The target was the autoproteolytic subunit of the translesion, error-prone DNA polymerase V from Alphaproteobacteria, or possibly one domain of it. The site comprised its C-terminal strand, a leucine-bearing helical patch and an extended segment nearer the N-terminus, together with neighbouring loops.

Target sequence: MNKNDGDIEGGLTPIPYLLSRISAGFPSPADDYIENNLSLSELLIRNHLSTFLMKTSGDSMIDVGINDGDILVVDRSIEAKNRDIVIAILEGNLTVKRLLFKTNGLVVLKSENTAYKDIKIPESTDLEIWGVVTSVIHQFIK

Starting minibinder, 63 residues: SLVLLRRQRRRRRYPDGTIVIIDTEIRRNTDNPRELYVTIRIRIEADGEEEEFEERYLIKLLN

The predicted pose of the binder on its target:
Amino acid sequence: MNKNDGDIEGGLTPIPYLLSRISAGFPSPADDYIENNLSLSELLIRNHLSTFLMKTSGDSMIDVGINDGDILVVDRSIEAKNRDIVIAILEGNLTVKRLLFKTNGLVVLKSENTAYKDIKIPESTDLEIWGVVTSVIHQFIK
Amino acid sequence: SLVLLRRQRRRRRYPDGTIVIIDTEIRRNTDNPRELYVTIRIRIEADGEEEEFEERYLIKLLN
């Protein structure tokens, strides 16, 4: 059996410097002359207390455009729905997967890479969803 | 093509006389409207010296 799955591949690390830049709009009267004043954080973050930036590693989600080193915007206040990309807790580790509720009641955590096997969640196991991924940030390498 | 959605400049003066200017530009890809291209330029001015840094990001909105 091939155990080369991505359910524990790639750590998720909070990246405070990017979050501070996303939310680093400093309201100031001197900025009233700027034509646009929408901060990036208002586009990406609905609830700052429940939203985290996490760096992913590995290639387990490559088929949906999440690459090694990308930053995930994760909201812990959102109830996960079918087909959401989520951060799941598996054996004490955070991992990024697609959440699937099958019509037969089966719950599956899918890696979006054909080199990785799906993880079927037994009915006897409590699945813990840490948060829902709402956007992906890719930094260009100069 | 990219369409400018927002441009924002922030300026902050620190007690030691340092000035930090942050320019942010957000553009939408009209061919893939869930893609936002963000350029952040940071200028730091202190004691008559100036340093500049630039970061560019692609942001993919998921739903």

All structures and outcomes described here were predicted, and none was measured experimentally. Initially, the binder's fourth strand and following loop paired with the target's C-terminal strand, with backbone hydrogen bonds from binder R56, L58, K60 and L62 to target F140, H138, V136 and T134, respectively. Binder I26, V38 and I59 gathered around target L40. Each step introduced substitutions into the best binder so far, termed the reference.

## Step 1: positions 60 and 61

With K60->R and L61->A, the modelled complex seemed about as tightly bound, and the reference was kept. Arginine preserved the hydrogen bonds to target G65 and V136 and added one to the backbone of V64, without evident benefit. Binder L61 had only grazed the target, which may explain why shortening it was tolerated.

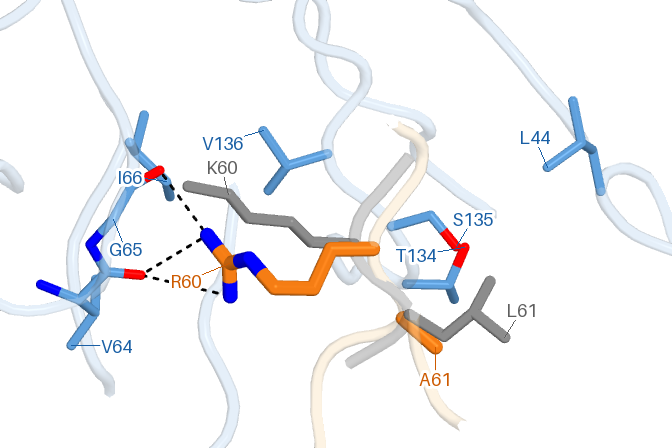
K60->R and L61->A near target V64, G65 and T134 to V136, with old side chains gray, new ones orange and target residues blue. These views use one predicted model apiece and draw its polar contacts as dashes; some don't hold up in repeat predictions, and the text doesn't count them.

## Step 2: positions 6 and 60

The variant carrying R6->G and K60->I was predicted to bind more strongly and became the reference. Glycine gave up arginine's packing against target N36 and L38, while neighbouring binder R7 gained backbone hydrogen bonds to target N37 and contact with E35. Isoleucine lost the hydrogen bond to target G65 but remained paired with V136. Removing the side chain at position 6 may have let the first strand settle closer, although neither substitution was tested alone.

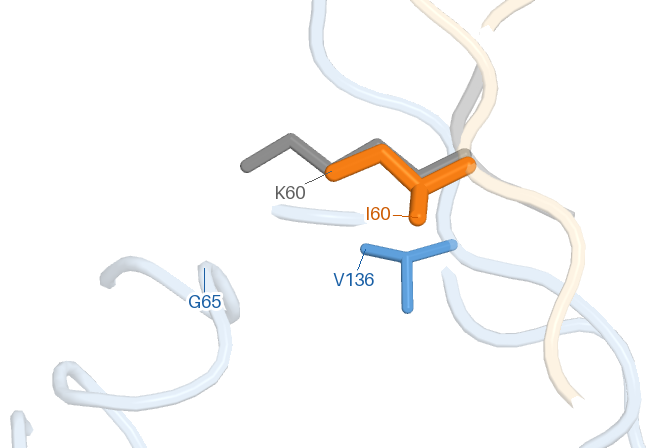
K60->I beside target G65 and V136.

## Step 3: positions 56 and 57

Once the binder acquired R56->W and Y57->L, the complex was expected to be about as stable as before, and neither was retained. Tryptophan kept the contacts with target F140 and also reached K142. Leucine still lay against target I137 and Q139, but lost tyrosine's contact with H138 and its hydrogen bond to the backbone of target I22. These changes may have cancelled, or each may have mattered little.

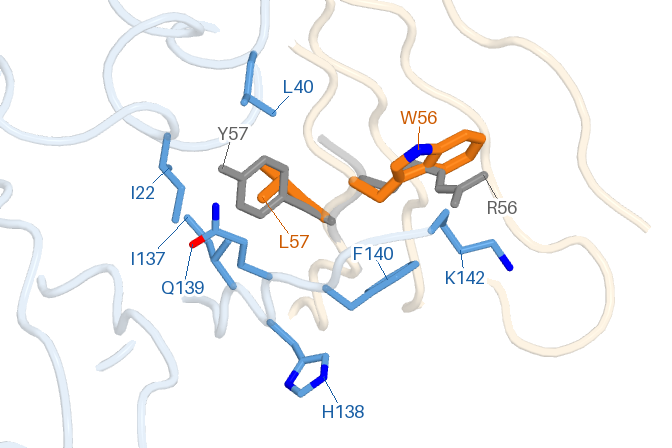
R56->W and Y57->L with target I22, I137 to F140 and K142.

## Step 4: positions 6, 58 and 60

In brief, the prediction for G6->A, L58->E and I60->F was far worse, and the reference stood. The variant could not be placed reliably, so its contacts were unknown. Binder L58 had rested on target F140, where a carboxylate would plausibly be a poor substitute, but added bulk at position 6 or 60 could also have been responsible.

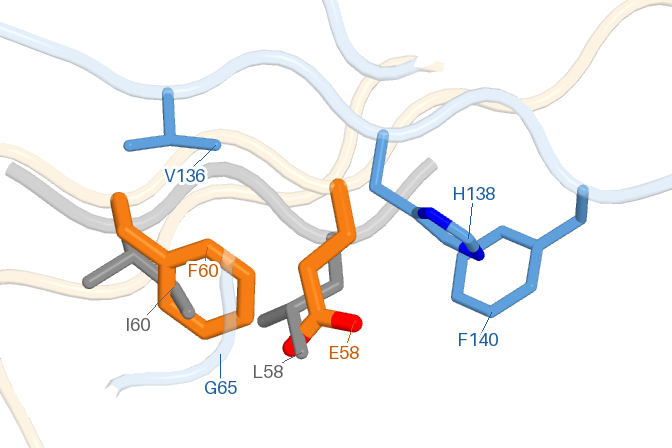
L58->E and I60->F with target G65, V136, H138 and F140.

## Step 5: positions 12, 55 and 62

Relative to the reference, R12->Y, E55->Y and L62->S made the predicted interaction much weaker and were discarded. No dependable binding arrangement emerged. The tyrosines removed the charges behind two salt bridges, from binder R12 to target D31 and from binder E55 to target R21. Small, polar serine was also unlikely to replace leucine against target I85, V133 and V136. These losses could not be separated.

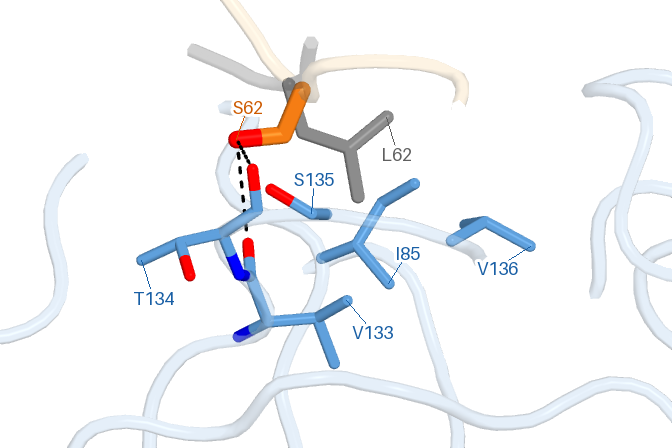
L62->S with target I85 and V133 to V136.

## Step 6: positions 8 and 36

The computed effect of Q8->A and L36->M on binding was unfavorable, and the reference was unchanged. Alanine still touched target N36, but lost glutamine's hydrogen bond to it and the contacts with Y33 and S39. Methionine engaged target L43 more fully than leucine had, which apparently did not compensate.

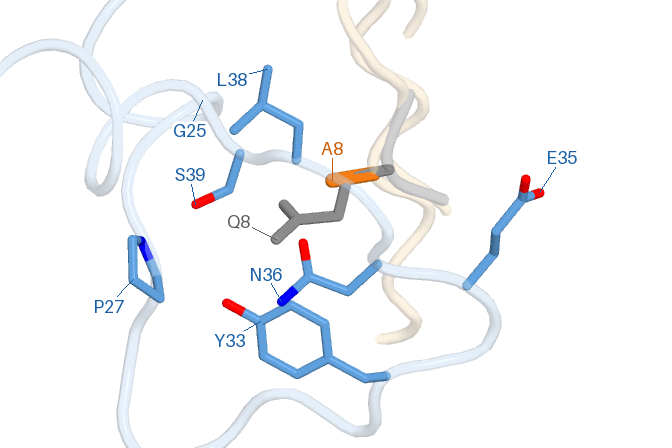
Q8->A near target Y33, N36 and S39.

## Step 7: positions 26 and 55

With I26->V and E55->Q, the complex seemed roughly as tightly bound in the prediction, so neither was adopted. Valine retained contact with target L38 but no longer reached S39, L40 or L43, and glutamine gave up the salt bridge to target R21. The contacts did not explain why these losses cost so little.

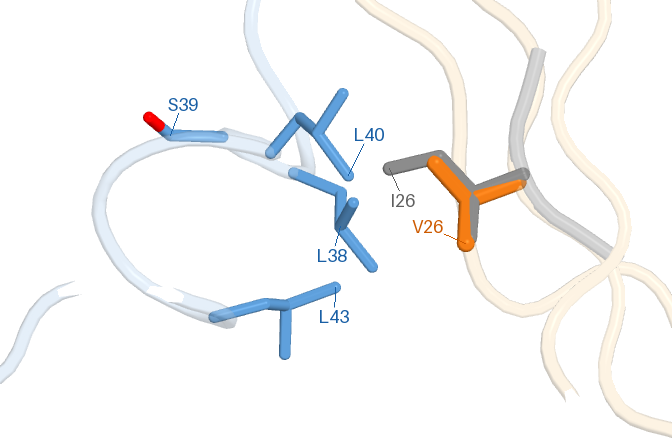
I26->V with target L38, S39, L40 and L43.

## Step 8: positions 8, 13 and 56

The Q8->H, R13->A and R56->W variant was predicted to bind on par with the reference, which remained in place. Histidine touched target S39 but lost the hydrogen bond to N36, and alanine removed a salt bridge to target D32. Tryptophan again reached target K142. Either those polar interactions contributed little, or new packing offset their loss.

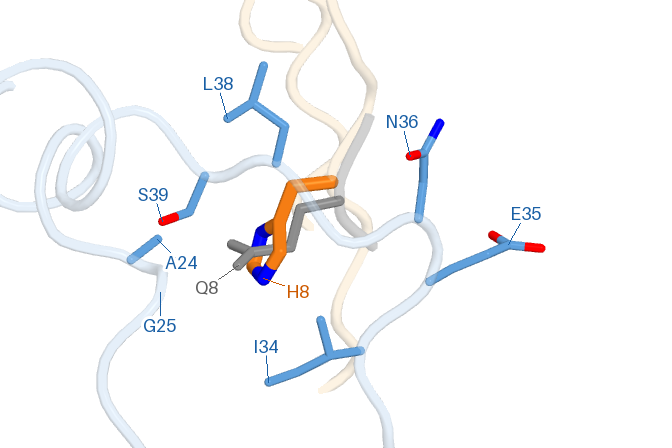
Q8->H near target E35, N36 and S39.

## Step 9: positions 22 and 63

When the binder acquired I22->Y and N63->Q, the complex was computed to be more stable, and both were carried forward. Tyrosine lay against target A24, as isoleucine had. The clearer change was at the binder's C-terminus, where asparagine had scarcely reached target D84. Glutamine, one methylene longer, formed a hydrogen bond to it and contacted target T134. That reach may have helped, though a contribution from tyrosine could not be excluded.

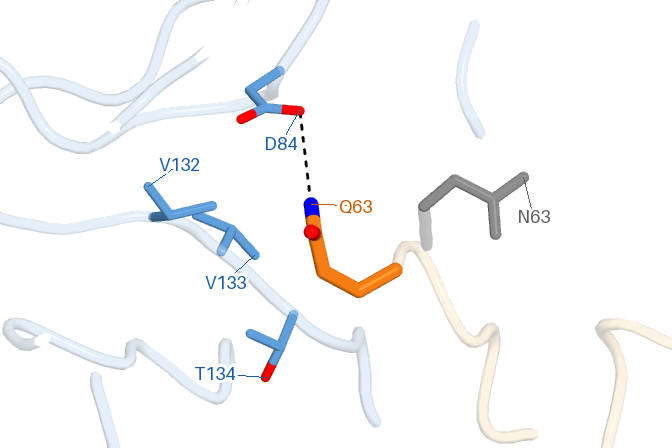
N63->Q with target D84 and V132 to T134.

## Step 10: positions 26, 56 and 59

Put simply, I26->N, R56->K and I59->M gave a much worse prediction and were dropped. The variant's position on the target was uncertain. Binder I26 had covered target L38, L40 and L43, and binder I59 had met target L40, L44 and I137. Since valine was tolerated at position 26, asparagine's polarity was a likelier problem than its size, although the flexible methionine or the lysine may have contributed.

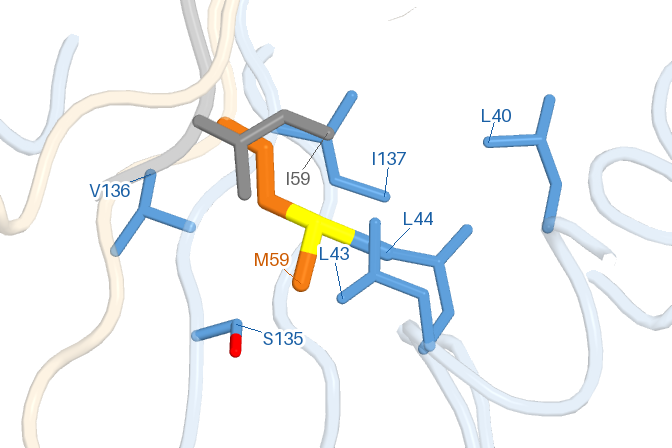
I59->M among target L40, L43, L44 and I137.

## Step 11: positions 13, 56 and 62

Compared with the reference, R13->S, R56->H and L62->F strengthened the modelled interaction, and this variant became the new reference. Phenylalanine kept leucine's contacts with target I85 and V133 to V136 and extended to V64 and I66, suggesting that the ring filled this hydrophobic pocket more completely. Histidine added contact with target K142 while staying on F140, and serine lost the salt bridge to target D32. The gain could be assigned only to the three together.

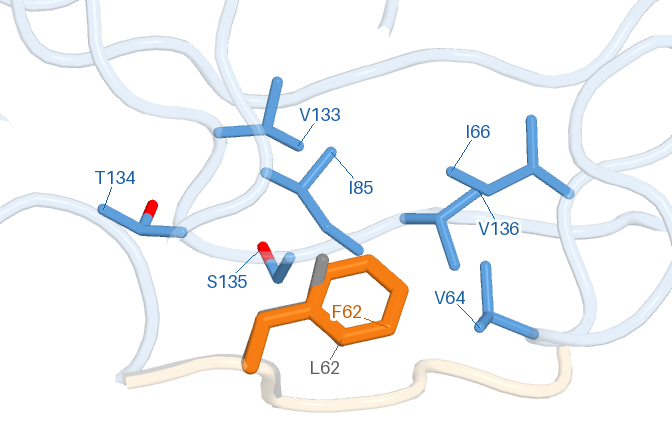
L62->F among target V64, I66, I85 and V133 to V136.

## Step 12: positions 36 and 37

L36->F and Y37->L had an unfavorable predicted effect on binding and were not kept. Locally little seemed amiss, since phenylalanine gained packing against target L43 and leucine still met target F140. In the first strand, however, binder R7 exchanged its backbone pairing with target N37 for pairing with E35, and binder Q8 lost its hydrogen bond to target N36. The cost may therefore have been indirect.

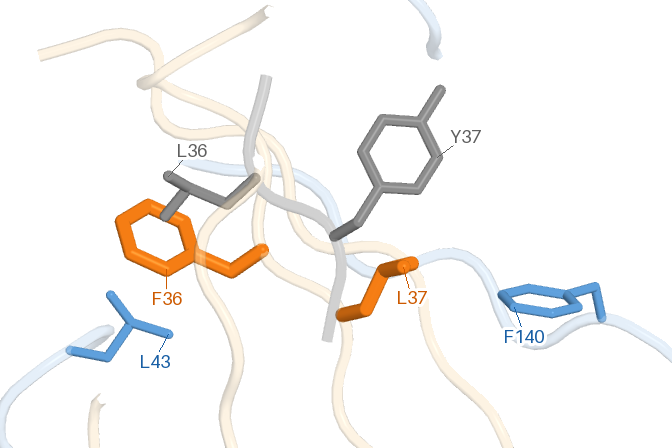
L36->F and Y37->L with target L43 and F140.

## Step 13: positions 6 and 62

With G6->A and F62->R, the complex was predicted to be far more loosely bound, and the reference stood. No trustworthy structure of the complex resulted. Arginine would have brought a charge into the pocket lined by target I66, I85 and V133, a probable penalty. However, G6->A had also been present in step 4 and could have been harmful itself.

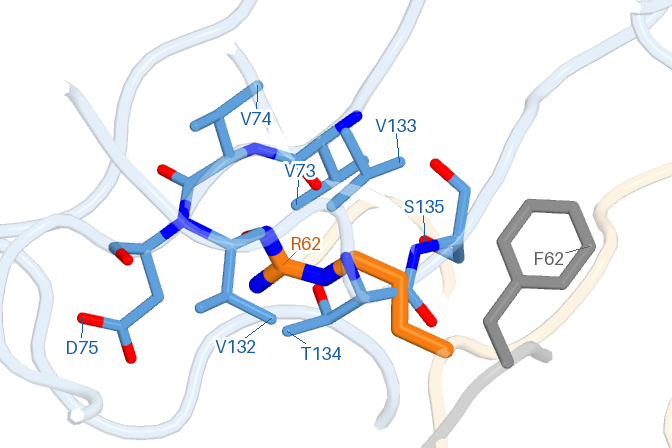
F62->R laid onto the earlier design's pose, near target V73 to D75 and V132 to S135.

## Step 14: positions 5, 8 and 57

The L5->A, Q8->L and Y57->S variant was expected to bind much more weakly than the reference and was rejected. Alanine remained peripheral, while leucine traded the hydrogen bond to target N36 for contacts with G25 to P27. The binder also shifted, so that its residues 57 and 59 paired with target F140 and H138, formerly the partners of its residues 56 and 58. Losing tyrosine's packing against target I137 and Q139 may have allowed this slip in register.

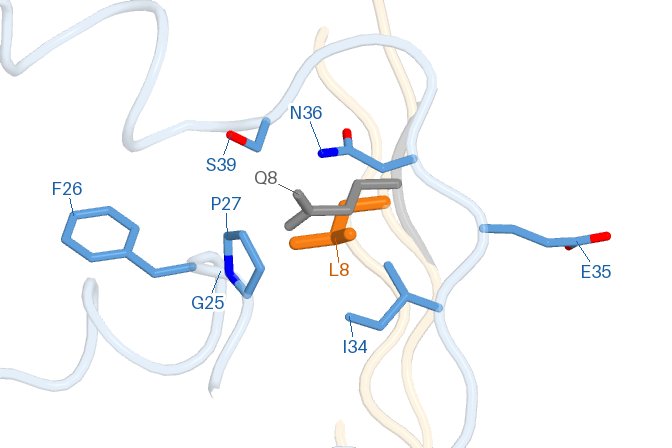
Q8->L near target G25, F26, P27 and N36.

## Step 15: positions 6, 62 and 63

After G6->R, F62->M and Q63->N, the modelled complex was far less stable, and none was retained. Methionine stayed in the pocket but lost target V64 and S135, and asparagine made no lasting contact. Arginine lay against target L38, the binder moved, and its R7 lost the backbone bonds to target N37. This reversed a gain of step 2, supporting the inference that glycine at position 6 favored that pairing.

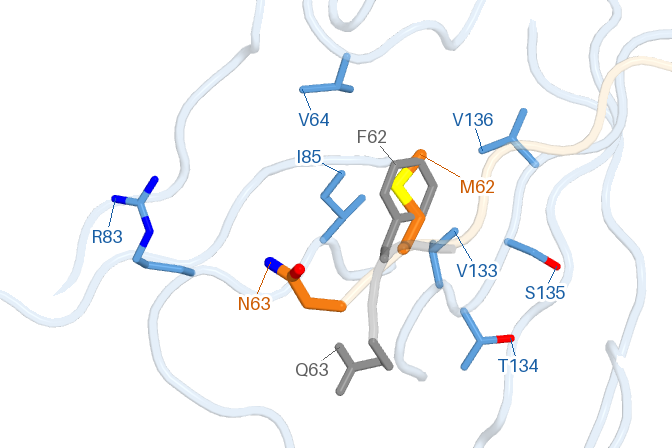
F62->M and Q63->N with target V64, R83, I85 and V133 to V136.

## Step 16: positions 9 and 13

In a word, the prediction for R9->Y and S13->N was worse, leaving the reference unchanged. Binder R9 had paired through its backbone with target E35, whereas tyrosine only brushed target D32. The binder shifted and also lost hydrogen bonds to target N36 and N37. Position 13 made no persistent contact before or after, so tyrosine seemed the likelier cause, though it was not isolated.

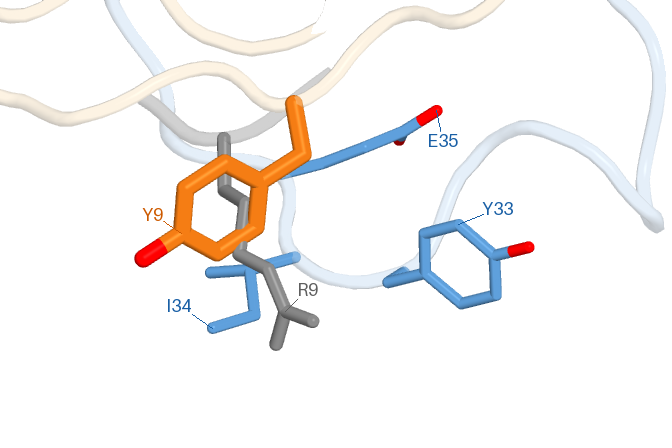
R9->Y beside target Y33, I34 and E35.

## Step 17: positions 56 and 63

Relative to the reference, H56->R and Q63->T made the predicted interaction neither clearly stronger nor weaker, and they were not adopted. Arginine kept the contacts with target F140 but lost K142. Threonine rested on target T134, whereas glutamine in this reference only skimmed D84 and T134. Both positions thus appeared to allow some latitude.

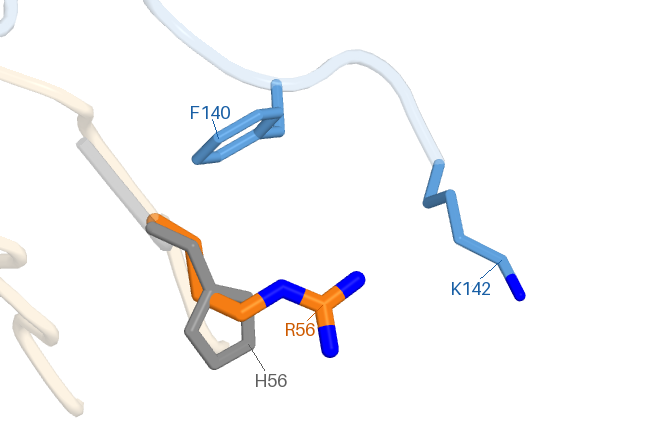
H56->R with target F140 and K142.

## The resulting design and the target's preferences

The best design was that of step 11, predicted to bind far better than the start. It carried R6->G, R13->S, I22->Y, R56->H, K60->I, L62->F and N63->Q.

Final sequence: SLVLLGRQRRRRSYPDGTIVIYDTEIRRNTDNPRELYVTIRIRIEADGEEEEFEEHYLIILFQ

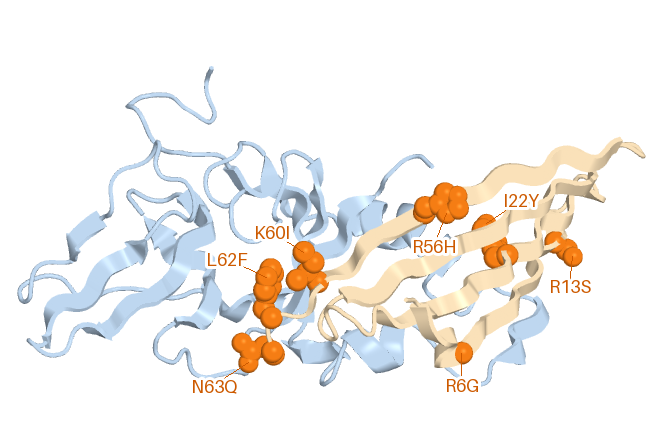
The final complex, with the target pale blue, the binder pale orange and side chains that differ from the start as orange spheres.

The predictions favored a binder that paired its backbone with two target segments. Binder positions 56, 58, 60 and 62 followed the target's C-terminal strand, while binder R7, R9 and R11 paired with target N37, E35 and D32. Glycine at binder position 6 appeared to suit the second pairing, and binder R10 added a salt bridge to target D31.

Around this framework, the favored side chains were mostly hydrophobic: phenylalanine at binder position 62 for the pocket around target I66 and I85, aliphatic residues at 26, 38 and 59 for the target's leucine patch, tyrosine or leucine at 57, and leucine at 58. Binder positions 13, 56, 60 and 63 accepted several residues, and the salt bridges to target R21 and D32 seemed dispensable.

The predictions disfavored variants with polar or charged residues at binder positions 26, 58 or 62, serine at 57, or alanine or arginine at 6, as well as those that disturbed either strand pairing. Because substitutions always came in combination, these preferences for individual positions remained inferences.